The starting design was an 84-residue minibinder with three helices, the second of which lay against the target, an OST-HTH/LOTUS domain-containing protein from an unclassified Pseudomonas. All structures and binding effects described here were computed rather than measured.

Target sequence: MCCCLREAETKLAEGGWTRLEASIRWIGGTYPEQTPKRYGCSSWRHVLHESRQFEIRKFQADNERTAVWYRSKVS

Starting binder sequence: MRRILRRLRSIDREAQRLFRQYQRMRRRGPPGARPSKQTIKRAFILLDELDALDAELDDFSGPDARRAKRIIKRAERKLQEILQ

This is the structural model for those sequences.
């Protein structure tokens, strides 16, 4: 369920957090067949929630718009 | 700004309808009942719209923008309670 979101996190994280919209673009370019629908979900935020493996936070980074960020939970 | 506020009020009304359905299910349903998959999917659809409008509001300031942010937080609280 979460392999592409983890791979995107590995490629795109900034200070330990990854912007969800950047991951969506990267997944769409790299694995166009991977969609939230394939996981029975209505959005990638829904996929993150269902996986139970990620923290989700909304904040504004310097010189950027307010955005949704995620990171893998520490284990 | 009027478009954003109109859309936010619509989203908040739908979030409130979902929240009332959720509250009824909790009170009248069996213990431990969970929201339907349809309710969960609709809640995430609304959260995505709220996130997009929240980002749009970064271009605005003043009392209308502050009011819009308050509506977002109110709707988010209802949706997040459904999703917990």
């Amino acid at each position: 369920m979460c392999c592409c979101l983890r791979e995107a996190e590995t490629k795109l994280a900034e200070g330990g957090w990854t912007r969800l919209e950047a991951s969506i673009r990267w997944i769409g370019g790299t694995y166009p067949e991977q969609t939230p629908k394939r996981y029975g979900c209505s959005s990638w935020r829904h996929v993150l929630h269902e996986s139970r493996q990620f923290e989700i936070r909304k904040f504004q980074a310097d010189n950027e718009r307010t955005a949704v960020w995620y990171r893998s939970k520490v284990s | 700004m009027r478009r954003i506020l109109r859309r936010l009020r619509s989203i908040d009304r739908e979030a409130q309808r979902l929240f009332r359905q959720y509250q009824r299910m909790r009170r009248r349903g069996p213990p431990g009942a969970r929201p339907s998959k349809q309710t969960i999917k609709r809640a995430f659809i609304l959260l995505d719209e709220l996130d997009a409008l929240d980002a749009e509001l970064d271009d605005f300031s003043g009392p209308d923008a502050r009011r819009a942010k308050r509506i977002i937080k109110r709707a988010e609280r209802k949706l997040q309670e459904i999703l917990q």

At one end of binder helix 2, Ile40, Lys41 and Phe44 covered a patch formed by the target's Ser42, Arg45, His46 and His49. Farther along, the binder's Asp51, Asp54, Asp58 and Asp59 faced a basic surface bearing the target's Arg45, Lys58, Arg65 and Thr66. Helix 3 reached the target through Glu76 and Leu83. Each design was made from, and compared with, the best one so far, termed the baseline. All replacements were in the binder.

Against the target, the E76Q design was predicted to perform far worse than the baseline. Glu76, in binder helix 3, had formed a salt bridge with the target's Lys58, and with glutamine there the binder could not be placed reliably. Glutamine is similar in size but neutral, which suggested that the negative charge was what mattered.

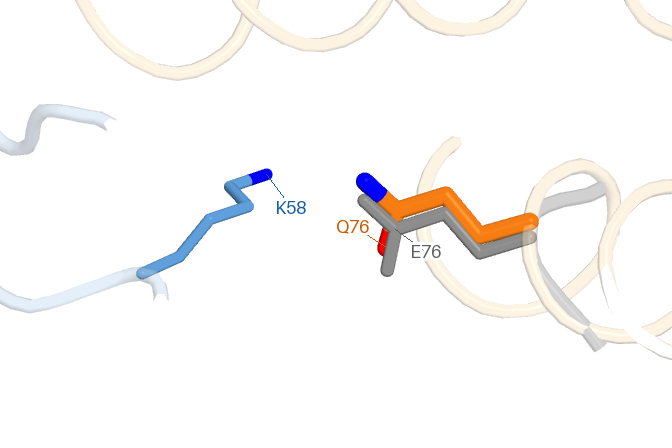
The E76Q replacement beside target Lys58, with the old side chain in gray, the new one in orange and the target residue in blue. In every panel, a dashed line is a polar contact in that particular model; the description keeps to bonds found in a majority of the models.

For the design combining L8F, R26K and D59A, the computed affinity declined. Binder positions 8 and 26, in helix 1, had no lasting contact with the target before or after. In helix 2, Ala59 only grazed the target's Arg65, with which aspartate had formed a salt bridge. The binder's Asp58 settled against that arginine, and its Asp48 lost a hydrogen bond to target Ser43. The missing charge pair was a plausible cause, although this design did not isolate it.

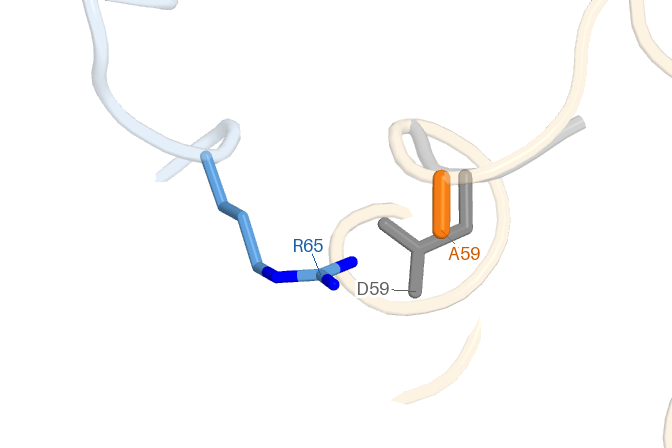
The D59A replacement with target Arg65.

The P35A variant engaged the target more strongly in the model than the baseline did, and it became the new baseline. Binder position 35 lay in the loop preceding helix 2, where neither proline nor alanine kept in touch with the target. The contacts therefore did not explain the gain, though removing the proline ring may have let the loop adopt a more suitable shape.

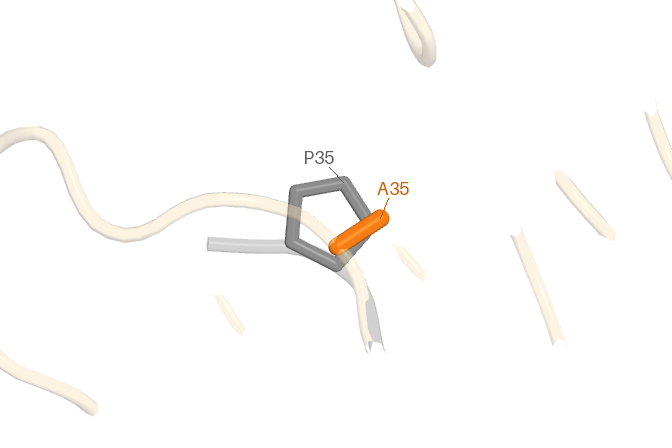
The P35A replacement, with no target residue near enough to be shown.

When the binder also carried Q16E, S36P and Q80F, its predicted affinity rose. Binder positions 16, in helix 1, and 36, in the loop, remained without stable target contacts, while Phe80 in helix 3 brushed the target's Arg45 as lightly as glutamine had. The hydrogen bond from binder Asp48 to target Ser43 disappeared, implying that it was dispensable. No new contact accounted for the improvement, and no single replacement could be credited. All three joined P35A in the baseline.

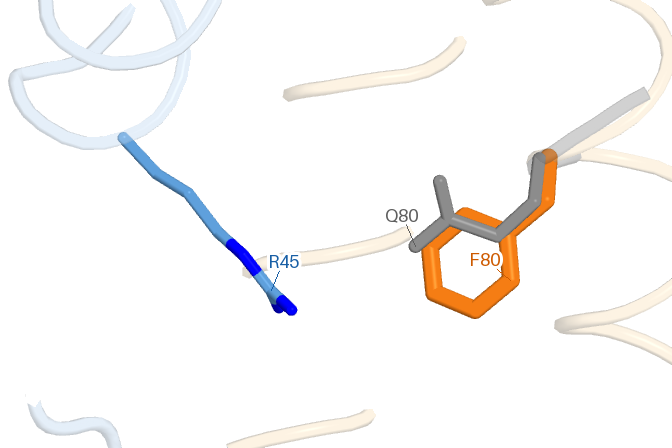
The Q80F replacement with target Arg45.

Per the model, binding after D59A alone moved downward relative to the baseline. Alanine removed the salt bridge between binder helix 2 and the target's Arg65 and offered no lasting contact in return. This pointed to a real contribution from the carboxylate and suggested that D59A had played a part in the earlier decline alongside L8F and R26K.

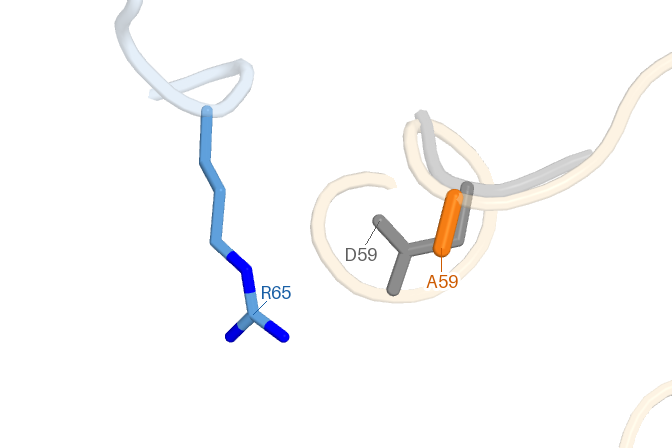
The D59A replacement, made on its own, with target Arg65.

The form bearing K37Y, K41R and A55M performed far worse than the baseline in the prediction. All three lay in binder helix 2. Tyr37, like the lysine before it, only skimmed target Gly40, and Arg41 kept the backbone hydrogen bond to target Ser42 but no longer rested against it. Met55 retained the backbone hydrogen bond to target Arg65 and added contact with target Thr66 and Ala67. Its bulk may have suited this close approach poorly, but the effects could not be separated.

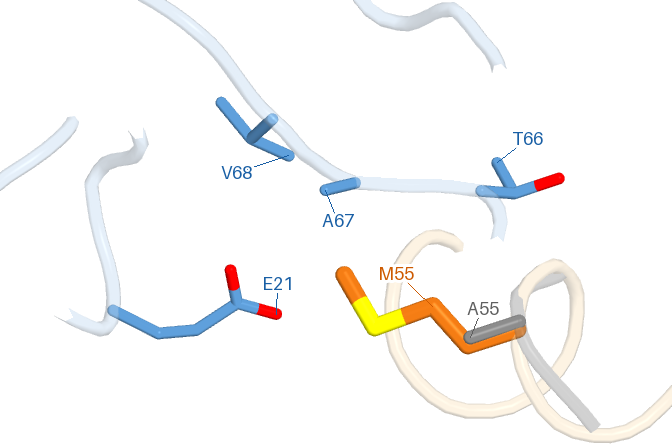
The A55M replacement among target Glu21, Thr66, Ala67 and Val68.

For the R9N, G29N and P30G design, the modelled affinity fell. Binder position 9, in helix 1, and positions 29 and 30, in the following loop, had no persistent target contact in either form, so the interface offered no explanation. Asparagine favors helices less than arginine does, and glycine is much more flexible than proline, so the binder's own fold may have loosened.

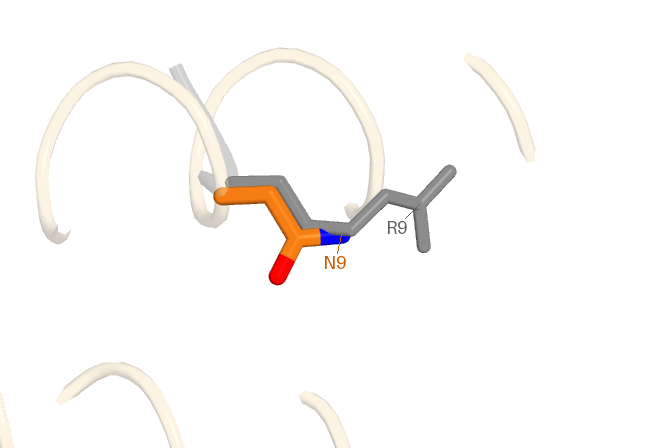
The R9N replacement, with no target residue close enough to appear.

With A55H, D58T and D59Y, the binder was predicted to engage the target far less strongly than the baseline did. These helix 2 positions had held a target loop, with Ala55 making a backbone hydrogen bond to its Arg65, Asp58 hydrogen bonding to the backbone and side chain of its Thr66, and Asp59 pairing with the arginine's charge. Afterward, binder His55 and Thr58 merely leaned on target Arg65, and Tyr59 found no stable partner. Packing shifted elsewhere too, appearing at target His49 and Arg52 and being lost at Lys58 and Val68. Surface contact apparently could not substitute for the polar network.

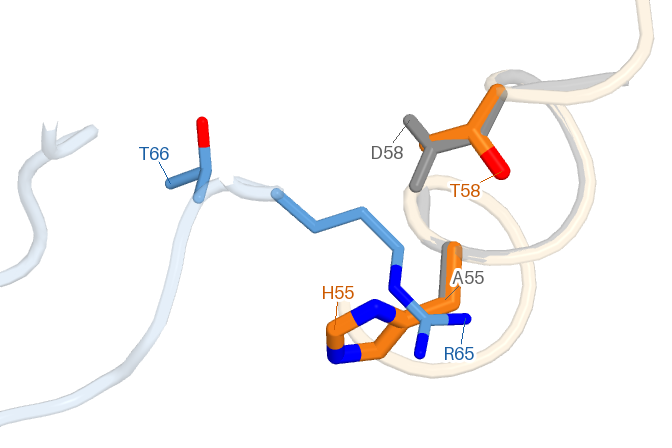
The D58T and A55H replacements with target Arg65 and Thr66, the old binder superimposed on the new pose.

When the binder carried K41F, its expected affinity dropped. Phe41, in helix 2, preserved both the backbone hydrogen bond and the packing that lysine had made with target Ser42, and it also reached target Cys41. No lost contact explained the decline, although a rigid aromatic ring may have suited this small polar loop less well than a flexible lysine.

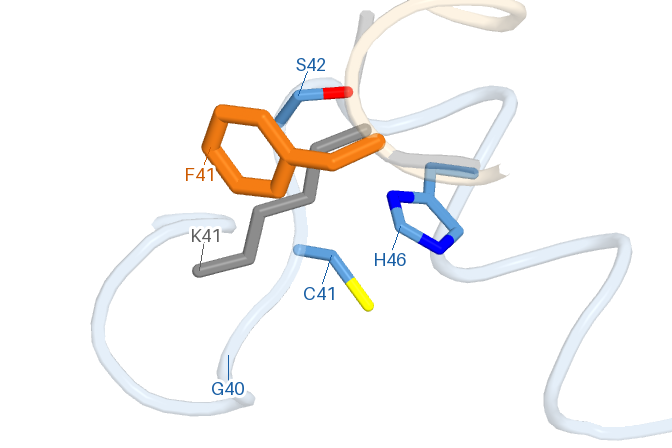
The K41F replacement among target Gly40, Cys41, Ser42 and His46.

Computed binding after D54T moved downward from the baseline. Asp54, in binder helix 2, had lain against the target's Lys58 and formed a salt bridge with it. Threonine stayed against the lysine, hydrogen bonded to it and also met target Thr66. A neutral hydroxyl thus seemed a poorer partner for the lysine than a carboxylate, even with the added packing.

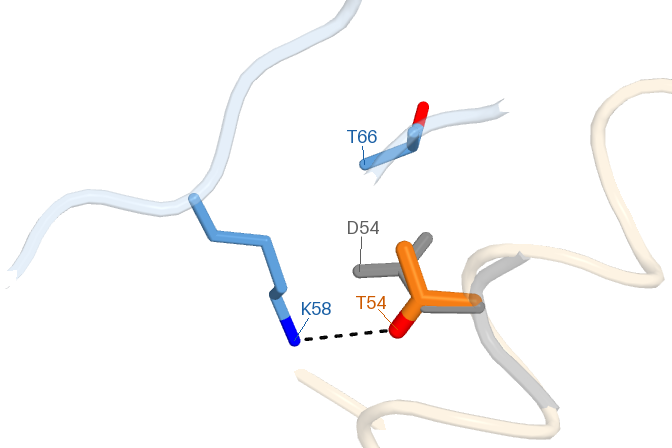
The D54T replacement with target Lys58 and Thr66.

Against the target, the D58E form was predicted to fare far worse than the baseline. Glu58, in binder helix 2, kept the charge and the hydrogen bonds to the backbone and side chain of target Thr66, and it gained contact with target Arg65. However, binder Asp54 no longer nestled against target Lys58. These modest changes did not fully explain so large a drop. One possibility was that fitting a longer side chain into the same hydrogen bonds strained the placement of the helix.

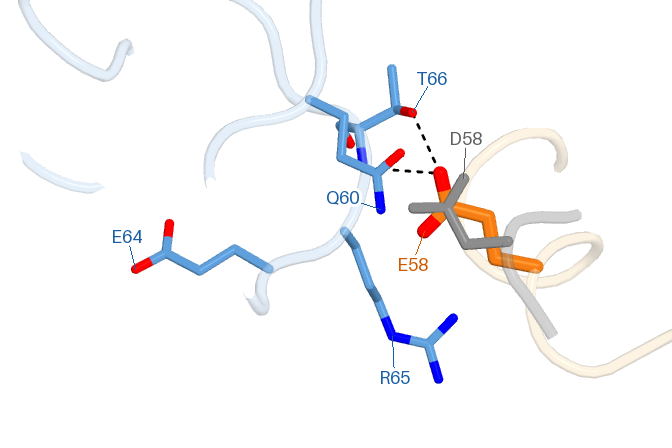
The D58E replacement among target Gln60, Glu64, Arg65 and Thr66.

For the design with M1F, F44S and E56A, the predicted affinity declined sharply, and no dependable bound arrangement emerged. In the baseline, the binder's terminal Met1 had made no lasting contact and Glu56 in helix 2 had only grazed target Arg65, whereas Phe44 in the same helix had lain across target Arg45, His46 and His49. A phenyl ring can cover the flat faces of arginine and histidine as serine cannot. Its removal was the likeliest cause, though F44S was not tested alone.

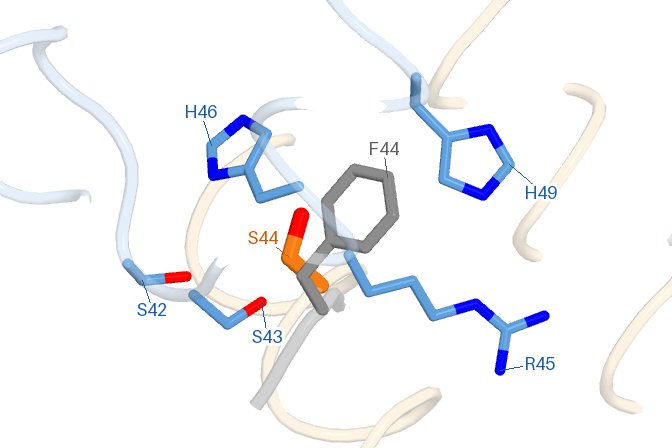
The F44S replacement among target Ser42, Ser43, Arg45, His46 and His49.

The K41S, I45N and D58T variant engaged the target less strongly than the baseline in the model. Within binder helix 2, Ser41 kept only the backbone hydrogen bond to target Ser42, and Asn45 scarcely reached that serine, against which isoleucine had rested. Thr58 maintained the hydrogen bonds to target Thr66 but shifted its packing to Arg65, while binder Asp54 lost its packing against target Lys58. Thinner coverage of the serine, altered geometry at binder position 58, or both may have been responsible.

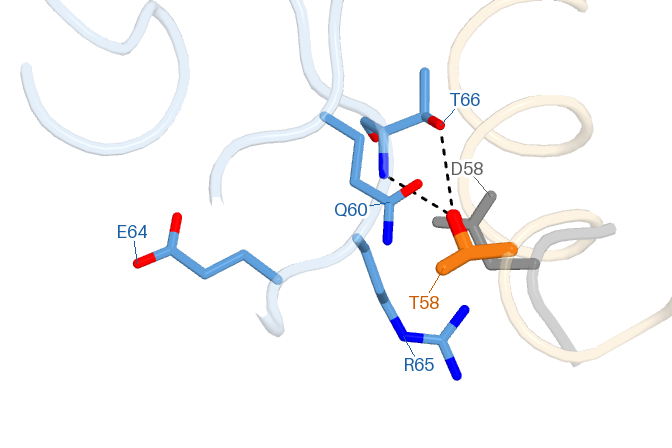
The D58T replacement among target Gln60, Glu64, Arg65 and Thr66.

Once the binder carried I40L, K41R and L83F, its computed affinity fell. In helix 2, Leu40 only brushed target His46 and Glu50, where isoleucine had sat against the histidine. Binder Arg41 kept its contacts with target Ser42, reached His46 and hydrogen bonded to the backbone of Gly40. Phe83, in binder helix 3, preserved the backbone hydrogen bond to target His49. Farther away, binder Asp54 lost its packing against target Lys58, and binder Ala55 its backbone hydrogen bond to target Arg65. Together, the replacements may have unseated the far end of helix 2.

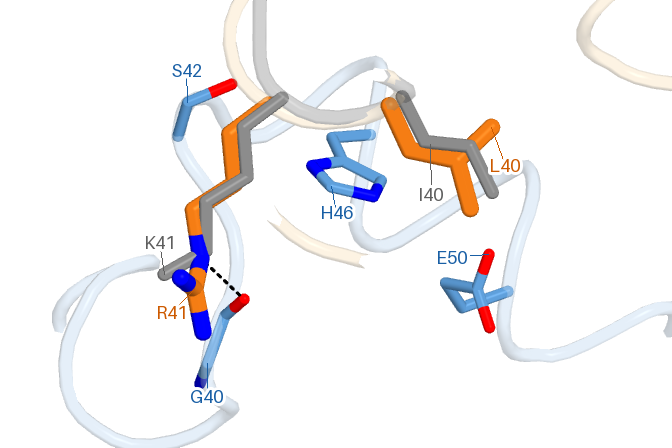
The K41R and I40L replacements with target Gly40, Ser42, His46 and Glu50.

According to the model, I45E moved binding downward relative to the baseline. Ile45, in binder helix 2, had rested on target Ser42, which glutamate hardly touched. The added negative charge found no salt bridge, suggesting that nonpolar contact was more useful at this position despite the basic character of the wider site.

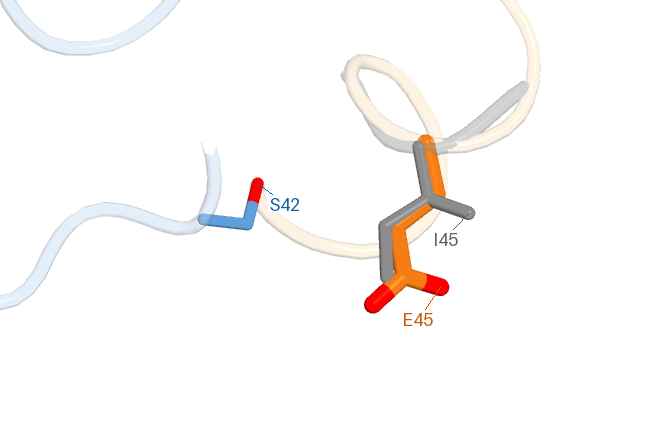
The I45E replacement with target Ser42.

The design combining D54Q, E76D and F80D was predicted to perform far worse than the baseline. Gln54, in binder helix 2, lost both the salt bridge and the packing with target Lys58. In helix 3, Asp76 still paired with that lysine, and Asp80 remained at the fringe of target Arg45. The binder also lost the packing of Asp51 against target Val68, the backbone hydrogen bond from Ala55 to target Arg65, and the bond from Asp58 to the backbone of target Thr66. Neutralizing position 54 probably contributed, in line with D54T, but the other replacements may have deepened the loss.

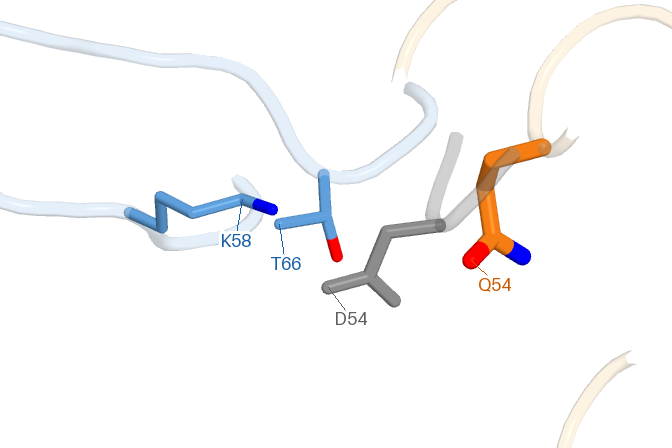
The D54Q replacement with target Lys58 and Thr66.

The best design overall carried Q16E, P35A, S36P and Q80F. It was predicted to bind far better than the starting design, and its interface was modelled with confidence.

Final binder sequence: MRRILRRLRSIDREAERLFRQYQRMRRRGPPGARAPKQTIKRAFILLDELDALDAELDDFSGPDARRAKRIIKRAERKLFEILQ

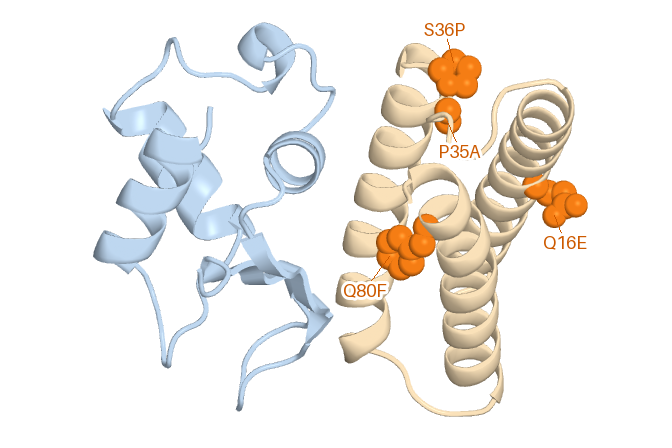
The final complex, with the target in pale blue, the binder in pale orange and the side chains that differ from the start as orange spheres.

None of the retained replacements made a firm target contact, so they may have acted through the binder's shape or seating. Compared with the start, the final model showed binder Arg34 in a salt bridge with target Glu50, though still near the like charge of target Arg52. It also placed binder Ile45 and Leu47 against target Ser42 and Arg45, respectively.

Overall, the predictions favored a binder that met the target's basic surface with well-placed acidic side chains. These were Asp54 and Glu76 for target Lys58, Asp59 for target Arg65, and the short Asp58 for target Thr66. Binder Asp51 bridged target Arg45 and Lys58 but was never varied. At the neighboring patch, the predictions favored Lys41 and a nonpolar Ile45 against target Ser42 and, on evidence from combined replacements only, an aromatic Phe44 and a branched Ile40 at the target's histidines. Similarly indirect evidence supported a small residue at binder position 55. The predictions disfavored neutralizing the salt-bridging acids, lengthening Asp58, placing a ring at position 41 or an acid at position 45, and trading polar bonds for extra packing. Predicted gains came from leaving these interface residues in place and adjusting positions outside them, including the loop leading into helix 2.